A minibinder against dihydropteroate synthase

We start with a binder of 74 residues, two helices joined by a loop, lying against dihydropteroate synthase from Thermoanaerobacteraceae, an enzyme of folate synthesis. Nothing here is measured: the structures and the effects on binding are a prediction model's guesses, presumably sensible ones.

Here is the target: MKSEILKIDNLSEAKNELKKLNIEDVSVAIMASKAVFCVIKLKDVHPAAANIIKQEMLALGGEAAVERGCINMSIEKSQVVIMGTLKQYLKLLSKLKMQSGYFGLDIVIKEISEKIEPLLN

And here is the starting design: MTREEAERLIREQEERNKELLVEGRKQFKEIIRREYPGIGEEEYRRVVRKFMRKYKRLLELKLEELAEYLYEQL

Folding the sequences together gives this model.
Amino acid sequence: MKSEILKIDNLSEAKNELKKLNIEDVSVAIMASKAVFCVIKLKDVHPAAANIIKQEMLALGGEAAVERGCINMSIEKSQVVIMGTLKQYLKLLSKLKMQSGYFGLDIVIKEISEKIEPLLN
Amino acid sequence: MTREEAERLIREQEERNKELLVEGRKQFKEIIRREYPGIGEEEYRRVVRKFMRKYKRLLELKLEELAEYLYEQL
């Protein structure tokens, strides 16, 4: 057997690679967003929002690093480094939209959406 | 590291999480009153409940990660 590392930067590239396996189109559609990974840094995030982002990403199997002082809400703002697959970001956005009325989460949703938009092509 | 030490560290974090929940609830209530002074009482109670559920889950997930890491060091 042999192996190689694939460099997949967007949904189209992911789909092209998976189609080589001669699998159904619906299966490709389900899996492709799991093959695109992205790290997004947000600045000036309210600590309550930062904690929510981290909770949701951890629950999805991703990650978000927040500044010291977020957990006990002793700081006013935090940088957040989010790490995950395109699939995880899409689920994160769905989860955050259910909470969007507080802590600037509507702005967070907008920023994440804009950053992942190029990856959807 | 020994299994005994790993289990001690996990127990210590469990106790700290109890303290974080108490302090976090107090801090969150103060923050929401300060930042949303016009919030209605029913909405206030709903938001506090929702946030504390998420906060508790965050602490649980972080504890699970700590435990996983410590057991990998055995």

The binder's first helix meets the target's loops, with I31 against target M73, and F28 and I32 against target F103. From the binder's own loop, Y36 and I39 reach target Y102. The second helix runs from that tyrosine past target I71 and along the target helix that carries N51, Q55 and E56. Both chains have a K54 and an L58, so keep track of the owner. Each step makes a mutation in the working design, the best binder so far, and is judged against it.

The binder bearing K50->W is predicted to stick to the target far better than the starting design. The lysine makes a hydrogen bond to the backbone of target M98. Tryptophan gives that up and lies against target I52 and Q99, while binder F51 and K54 also settle onto I52. Covering that hydrophobic side chain is probably worth more than the hydrogen bond. We carry W50 forward.

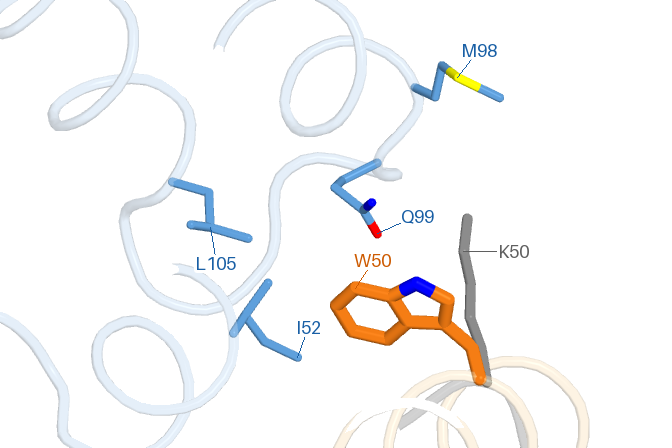
K50->W, with the old side chain in gray, the new one in orange, and target I52, M98, Q99 and L105 in blue. Only one of the repeated predictions is pictured each time, with dashes for its possible hydrogen bonds; the text goes by what most predictions agree on, which may be fewer bonds.

Introducing I39->Y is expected to lower binding sharply. In the binder's loop, either residue rests on target Y102, and binder W50 even gains a contact there. The contacts don't explain the loss, though the ring may be a poor shape for this spot. We keep isoleucine.

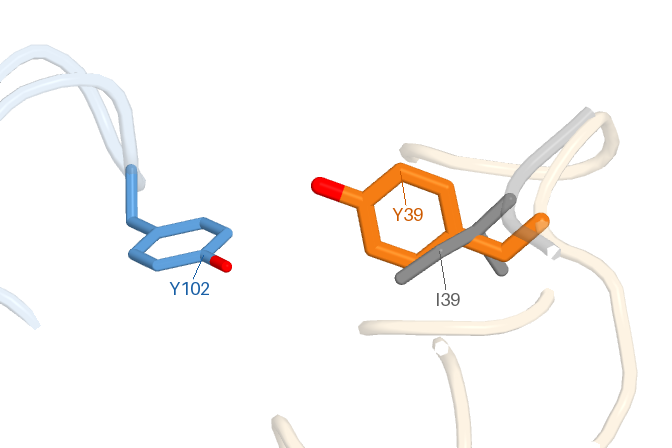
I39->Y beside target Y102.

The I31->Y variant is modelled as associating far less readily than the working design. Isoleucine in the first helix sits against target M73, a good hydrophobic pairing. With tyrosine, the binder cannot be placed reliably, so we can only suspect that the ring is too bulky.

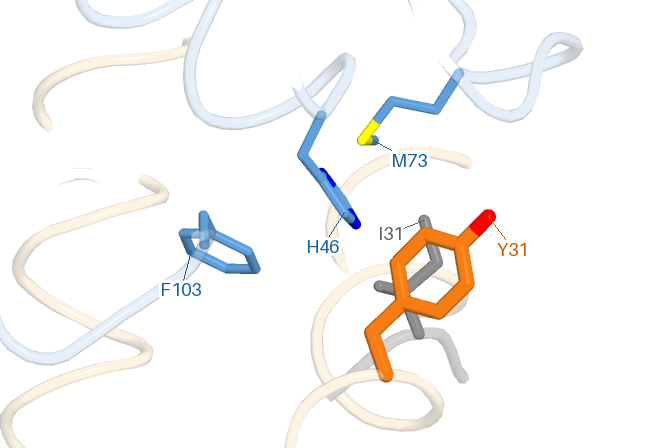
I31->Y with target H46, M73 and F103.

The computed verdict on L58->E is much weaker binding. This leucine in the second helix nestles among target N51, K54, Q55 and I71. The glutamate variant yields no trustworthy arrangement of the complex, but burying a charge in a leucine's place is likely to be costly.

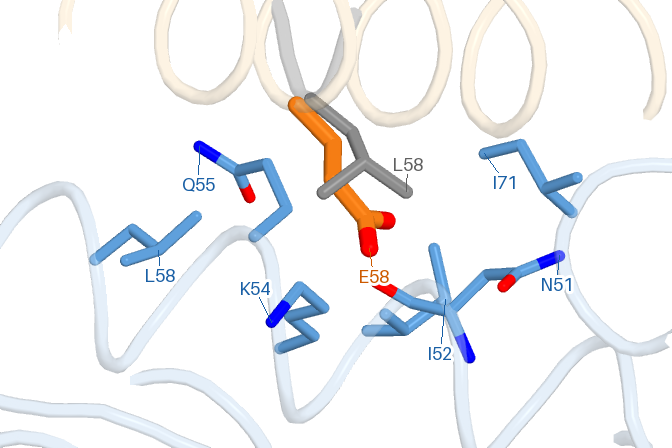
L58->E, laid onto the earlier design's pose, among target N51, I52, K54, Q55, L58 and I71.

With W50->N, the binder is predicted to hold the target far less well. Tryptophan covers target I52 and Q99, whereas the short, polar asparagine finds no lasting partner. Binder K54 picks up a contact with target Q99, apparently a poor substitute for the ring. Tryptophan stays.

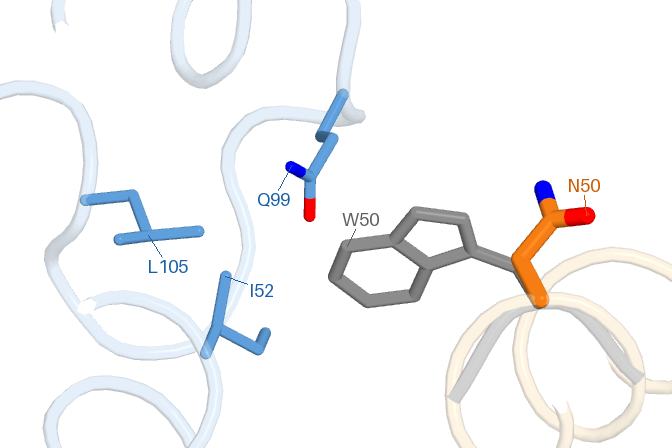
W50->N near target I52, Q99 and L105.

Making F51->W is expected to cut binding heavily. Phenylalanine touches target A48, I52 and M73. Tryptophan keeps I52 and M73 but leaves A48, and binder K54 slips off target I52. So the ring that suits position 50 seems too large just next door.

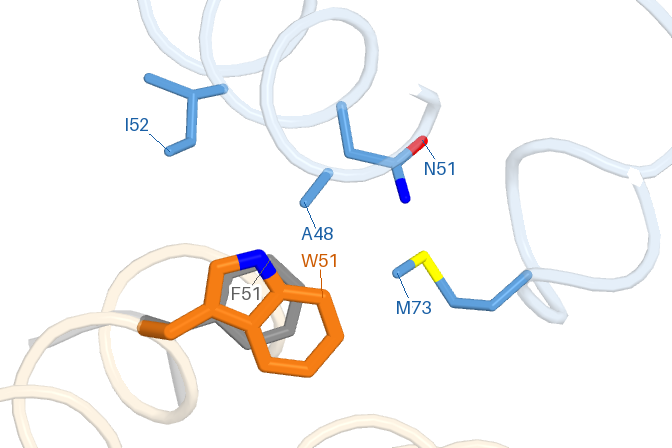
F51->W among target A48, N51, I52 and M73.

The I39->V variant associates less readily in the prediction. Valine, a carbon smaller than isoleucine, only grazes target Y102, and binder K54 again loses target I52. Taken with the tyrosine result, this suggests that the loop needs isoleucine's reach without much extra bulk.

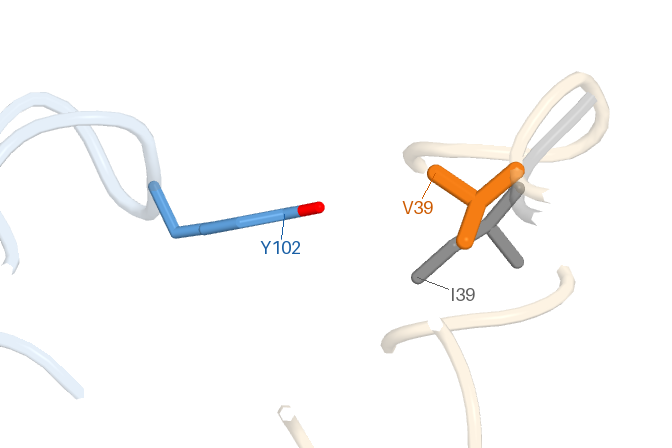
I39->V next to target Y102.

For L59->F, the verdict is that predicted binding holds about steady. Both side chains lean on target I71 from the second helix, and binder Y55 adds a contact with target M73. There seems to be room for a ring but little reward for it, so we keep leucine.

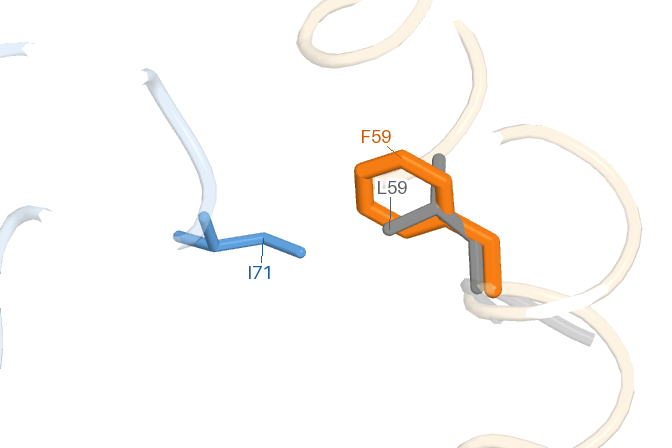
L59->F beside target I71.

The binder carrying Y36->F is computed to stick far worse than the working design. The ring still lies against target Y102 and F103, but without its hydroxyl it loses the hydrogen bond to the backbone of F103. Binder I39 also leaves target Y102, and binder K54 leaves target I52. That hydrogen bond plausibly pins the binder's loop in place.

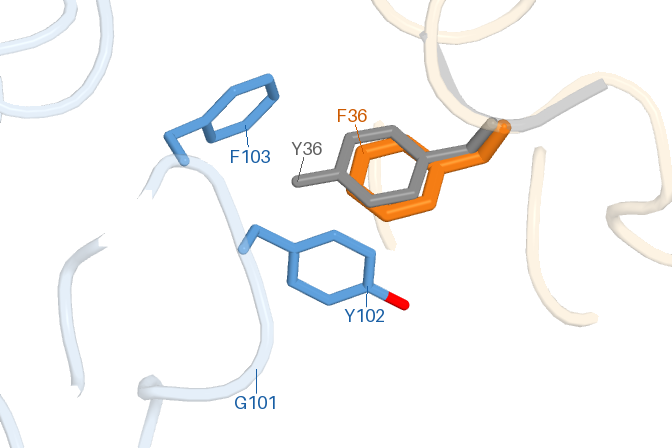
Y36->F with target G101, Y102 and F103.

Introducing E65->Q is predicted to raise binding. Glutamate, late in the second helix, puts its negative charge close to target E63. Glutamine is about the same size but neutral, and its amide hydrogen-bonds to E63. The gain probably comes from trading repulsion for attraction. Q65 joins W50 in the working design.

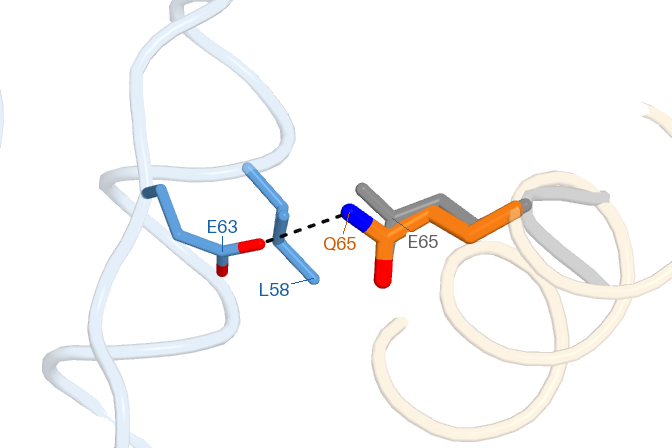
E65->Q near target L58 and E63.

The E43->I variant is expected to associate about as readily as the working design. Glutamate, early in the second helix, rests against target Y102 and hydrogen-bonds to it, while isoleucine hardly reaches it. That bond seems dispensable, perhaps because water serves the tyrosine equally well. We stay with glutamate.

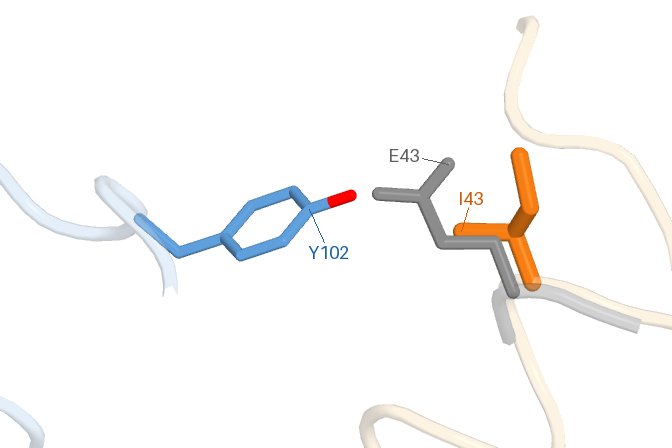
E43->I beside target Y102.

On F28->I, the computed verdict is improved binding. Phenylalanine in the first helix touches target M73 and F103, and isoleucine keeps only F103. Elsewhere, though, binder L20 meets target N72, binder Q27 meets target M73, and binder W50 meets target F103, while binder K54 leaves target I52. The smaller side chain may let its neighbours settle closer. We carry I28 forward.

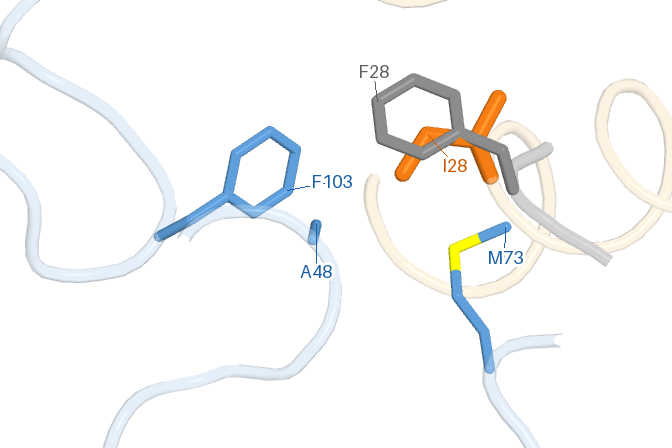
F28->I with target A48, M73 and F103.

Given L58->E, this updated binder is predicted to stick far worse, as the earlier one does. This time we can read the contacts. Glutamate stays against target N51 and Q55 but loses the leucine's hold on target K54 and I71. New contacts from binder K54 to target I52 and Q55 do not make up for it, and again the site appears to need a nonpolar side chain.

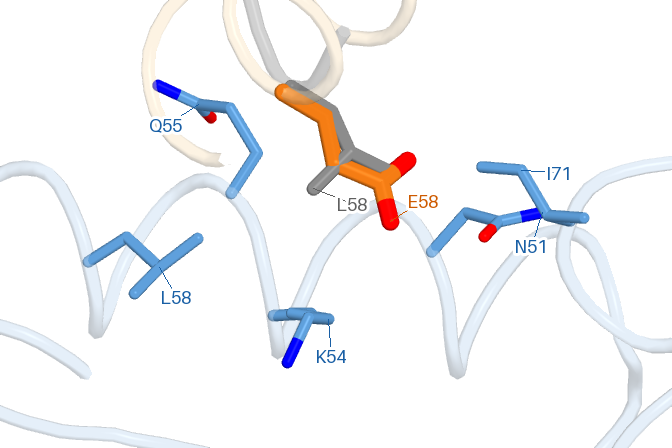
L58->E among target N51, K54, Q55, L58 and I71.

Putting K54->N into the binder is expected to lower binding. The lysine forms a salt bridge with target E56. Asparagine, shorter and uncharged, merely brushes target Q55 and E56, so the missing charge pair is the likely cause.

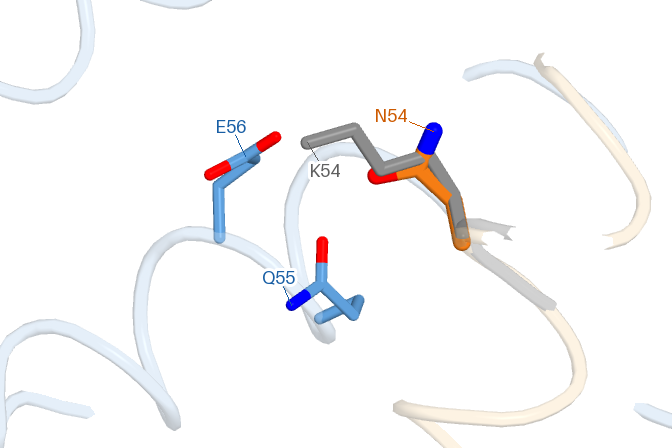
K54->N near target Q55 and E56.

The W50->Y variant is modelled as associating less readily. Tryptophan by now spans target I52, Q99 and F103, of which tyrosine keeps only Q99. Nearby, binder F51 trades target M73 for Y102 and F103. Being aromatic is apparently not enough, and the breadth of tryptophan's fused rings seems to matter.

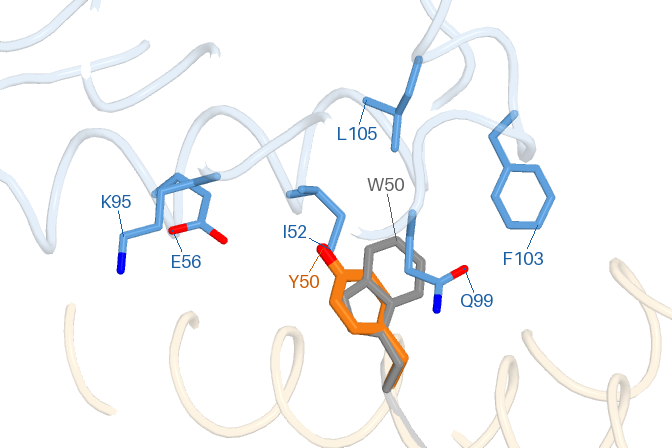
W50->Y with target I52, E56, K95, Q99, F103 and L105.

The predicted verdict for V47->I is roughly unchanged binding. From the second helix, valine and isoleucine both rest on target Y102, though with isoleucine, binder I39 comes away from that tyrosine. The extra carbon seems to buy nothing overall, so we keep valine.

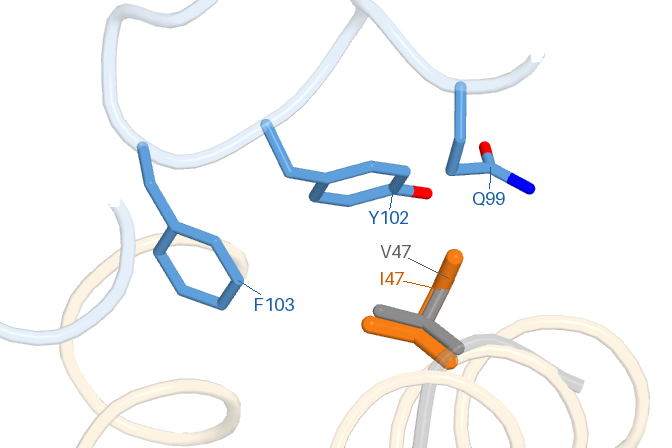
V47->I with target Q99, Y102 and F103.

The binder bearing G24->L is computed to stick far worse than the working design. Glycine in the first helix only skims target M73. Leucine reaches target N72, and some contacts form elsewhere, but binder Q27, I32 and E43 lose their packing against target M73, F103 and Y102, respectively. Bulk here may shift how the whole binder sits, so glycine stays.

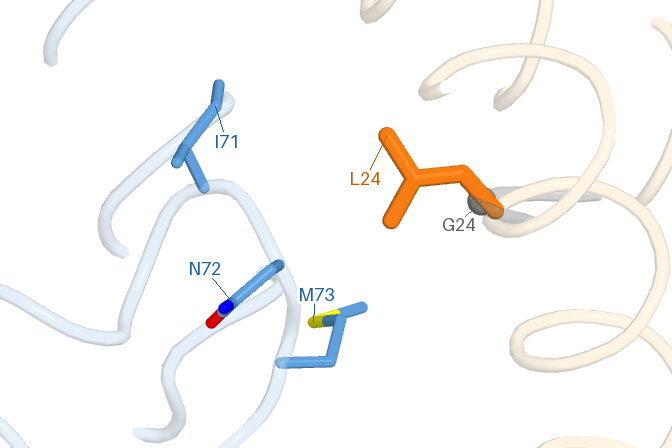
G24->L beside target I71, N72 and M73.

Introducing K54->V into the binder is predicted to reduce binding. Valine gives up the salt bridge to target E56 and sits against target I52 and Q55 instead. As with asparagine, the charge seems to be missed, even though new packing takes its place.

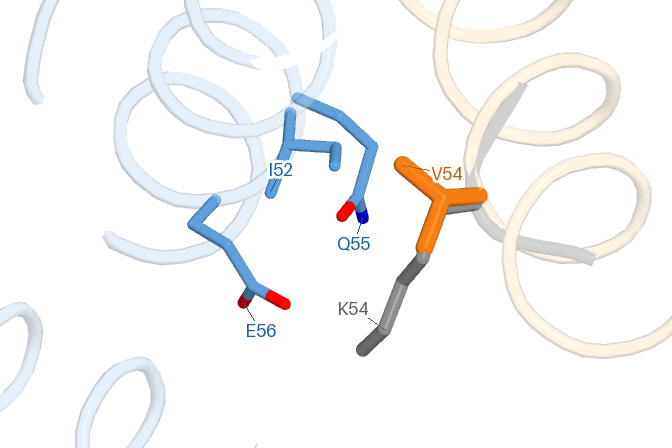
K54->V near target I52, Q55 and E56.

The L61->Y variant is expected to associate less readily than the working design. Leucine and tyrosine both reach from the second helix to target L58 and A59, and binder K54 gains a contact with target Q55. These contacts offer no clear reason for the decline. We keep leucine.

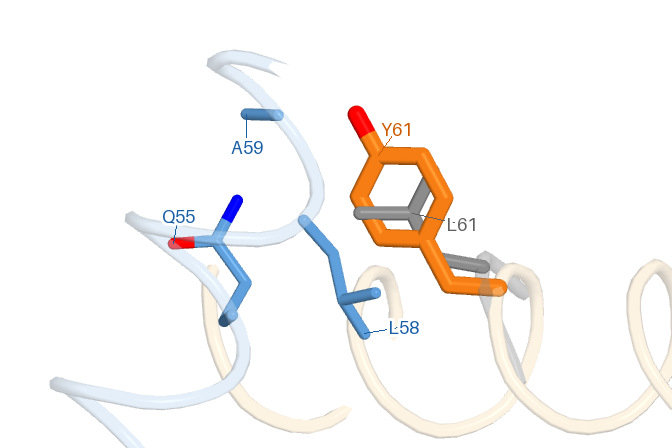
L61->Y beside target Q55, L58 and A59.

The best design of the series therefore carries F28->I/K50->W/E65->Q. It is predicted to bind far better than the starting design, and its interface is modelled with confidence.

Here is its sequence: MTREEAERLIREQEERNKELLVEGRKQIKEIIRREYPGIGEEEYRRVVRWFMRKYKRLLELKLEQLAEYLYEQL

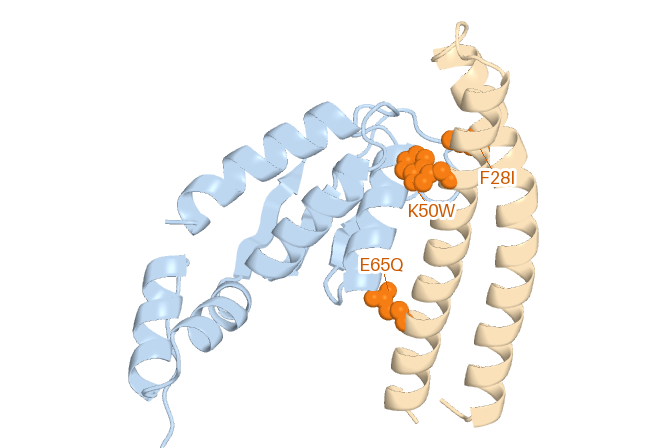
The whole final complex, with the target in pale blue, the binder in pale orange, and the side chains of F28->I/K50->W/E65->Q as orange spheres.

So what does this target want from a binder? The predictions favor a closely fitted hydrophobic face over target I52, I71, M73, Y102 and F103. On the binder's second helix, that means a broad tryptophan at 50, a phenylalanine at 51, and leucines at 58 and 61. In the first helix and the loop, it means isoleucines at 28, 31 and 39, with glycine leaving space at 24. Around that face, the predictions favor a few well-placed polar groups: a tyrosine hydroxyl at binder position 36 for the backbone of target F103, a lysine at 54 for target E56, and a neutral amide at 65 for target E63.

Binder positions 43, 47 and 59 look more forgiving, at least of the mutations we have seen. Elsewhere in the binder, the predictions argue against negative charge at 58 or 65, against giving up the positive charge at 54, and against smaller side chains at 39 or 50. They also disfavor extra bulk at 24, 28, 31, 39, 51 and 61. Of the positions tried, only 50 rewards a larger side chain.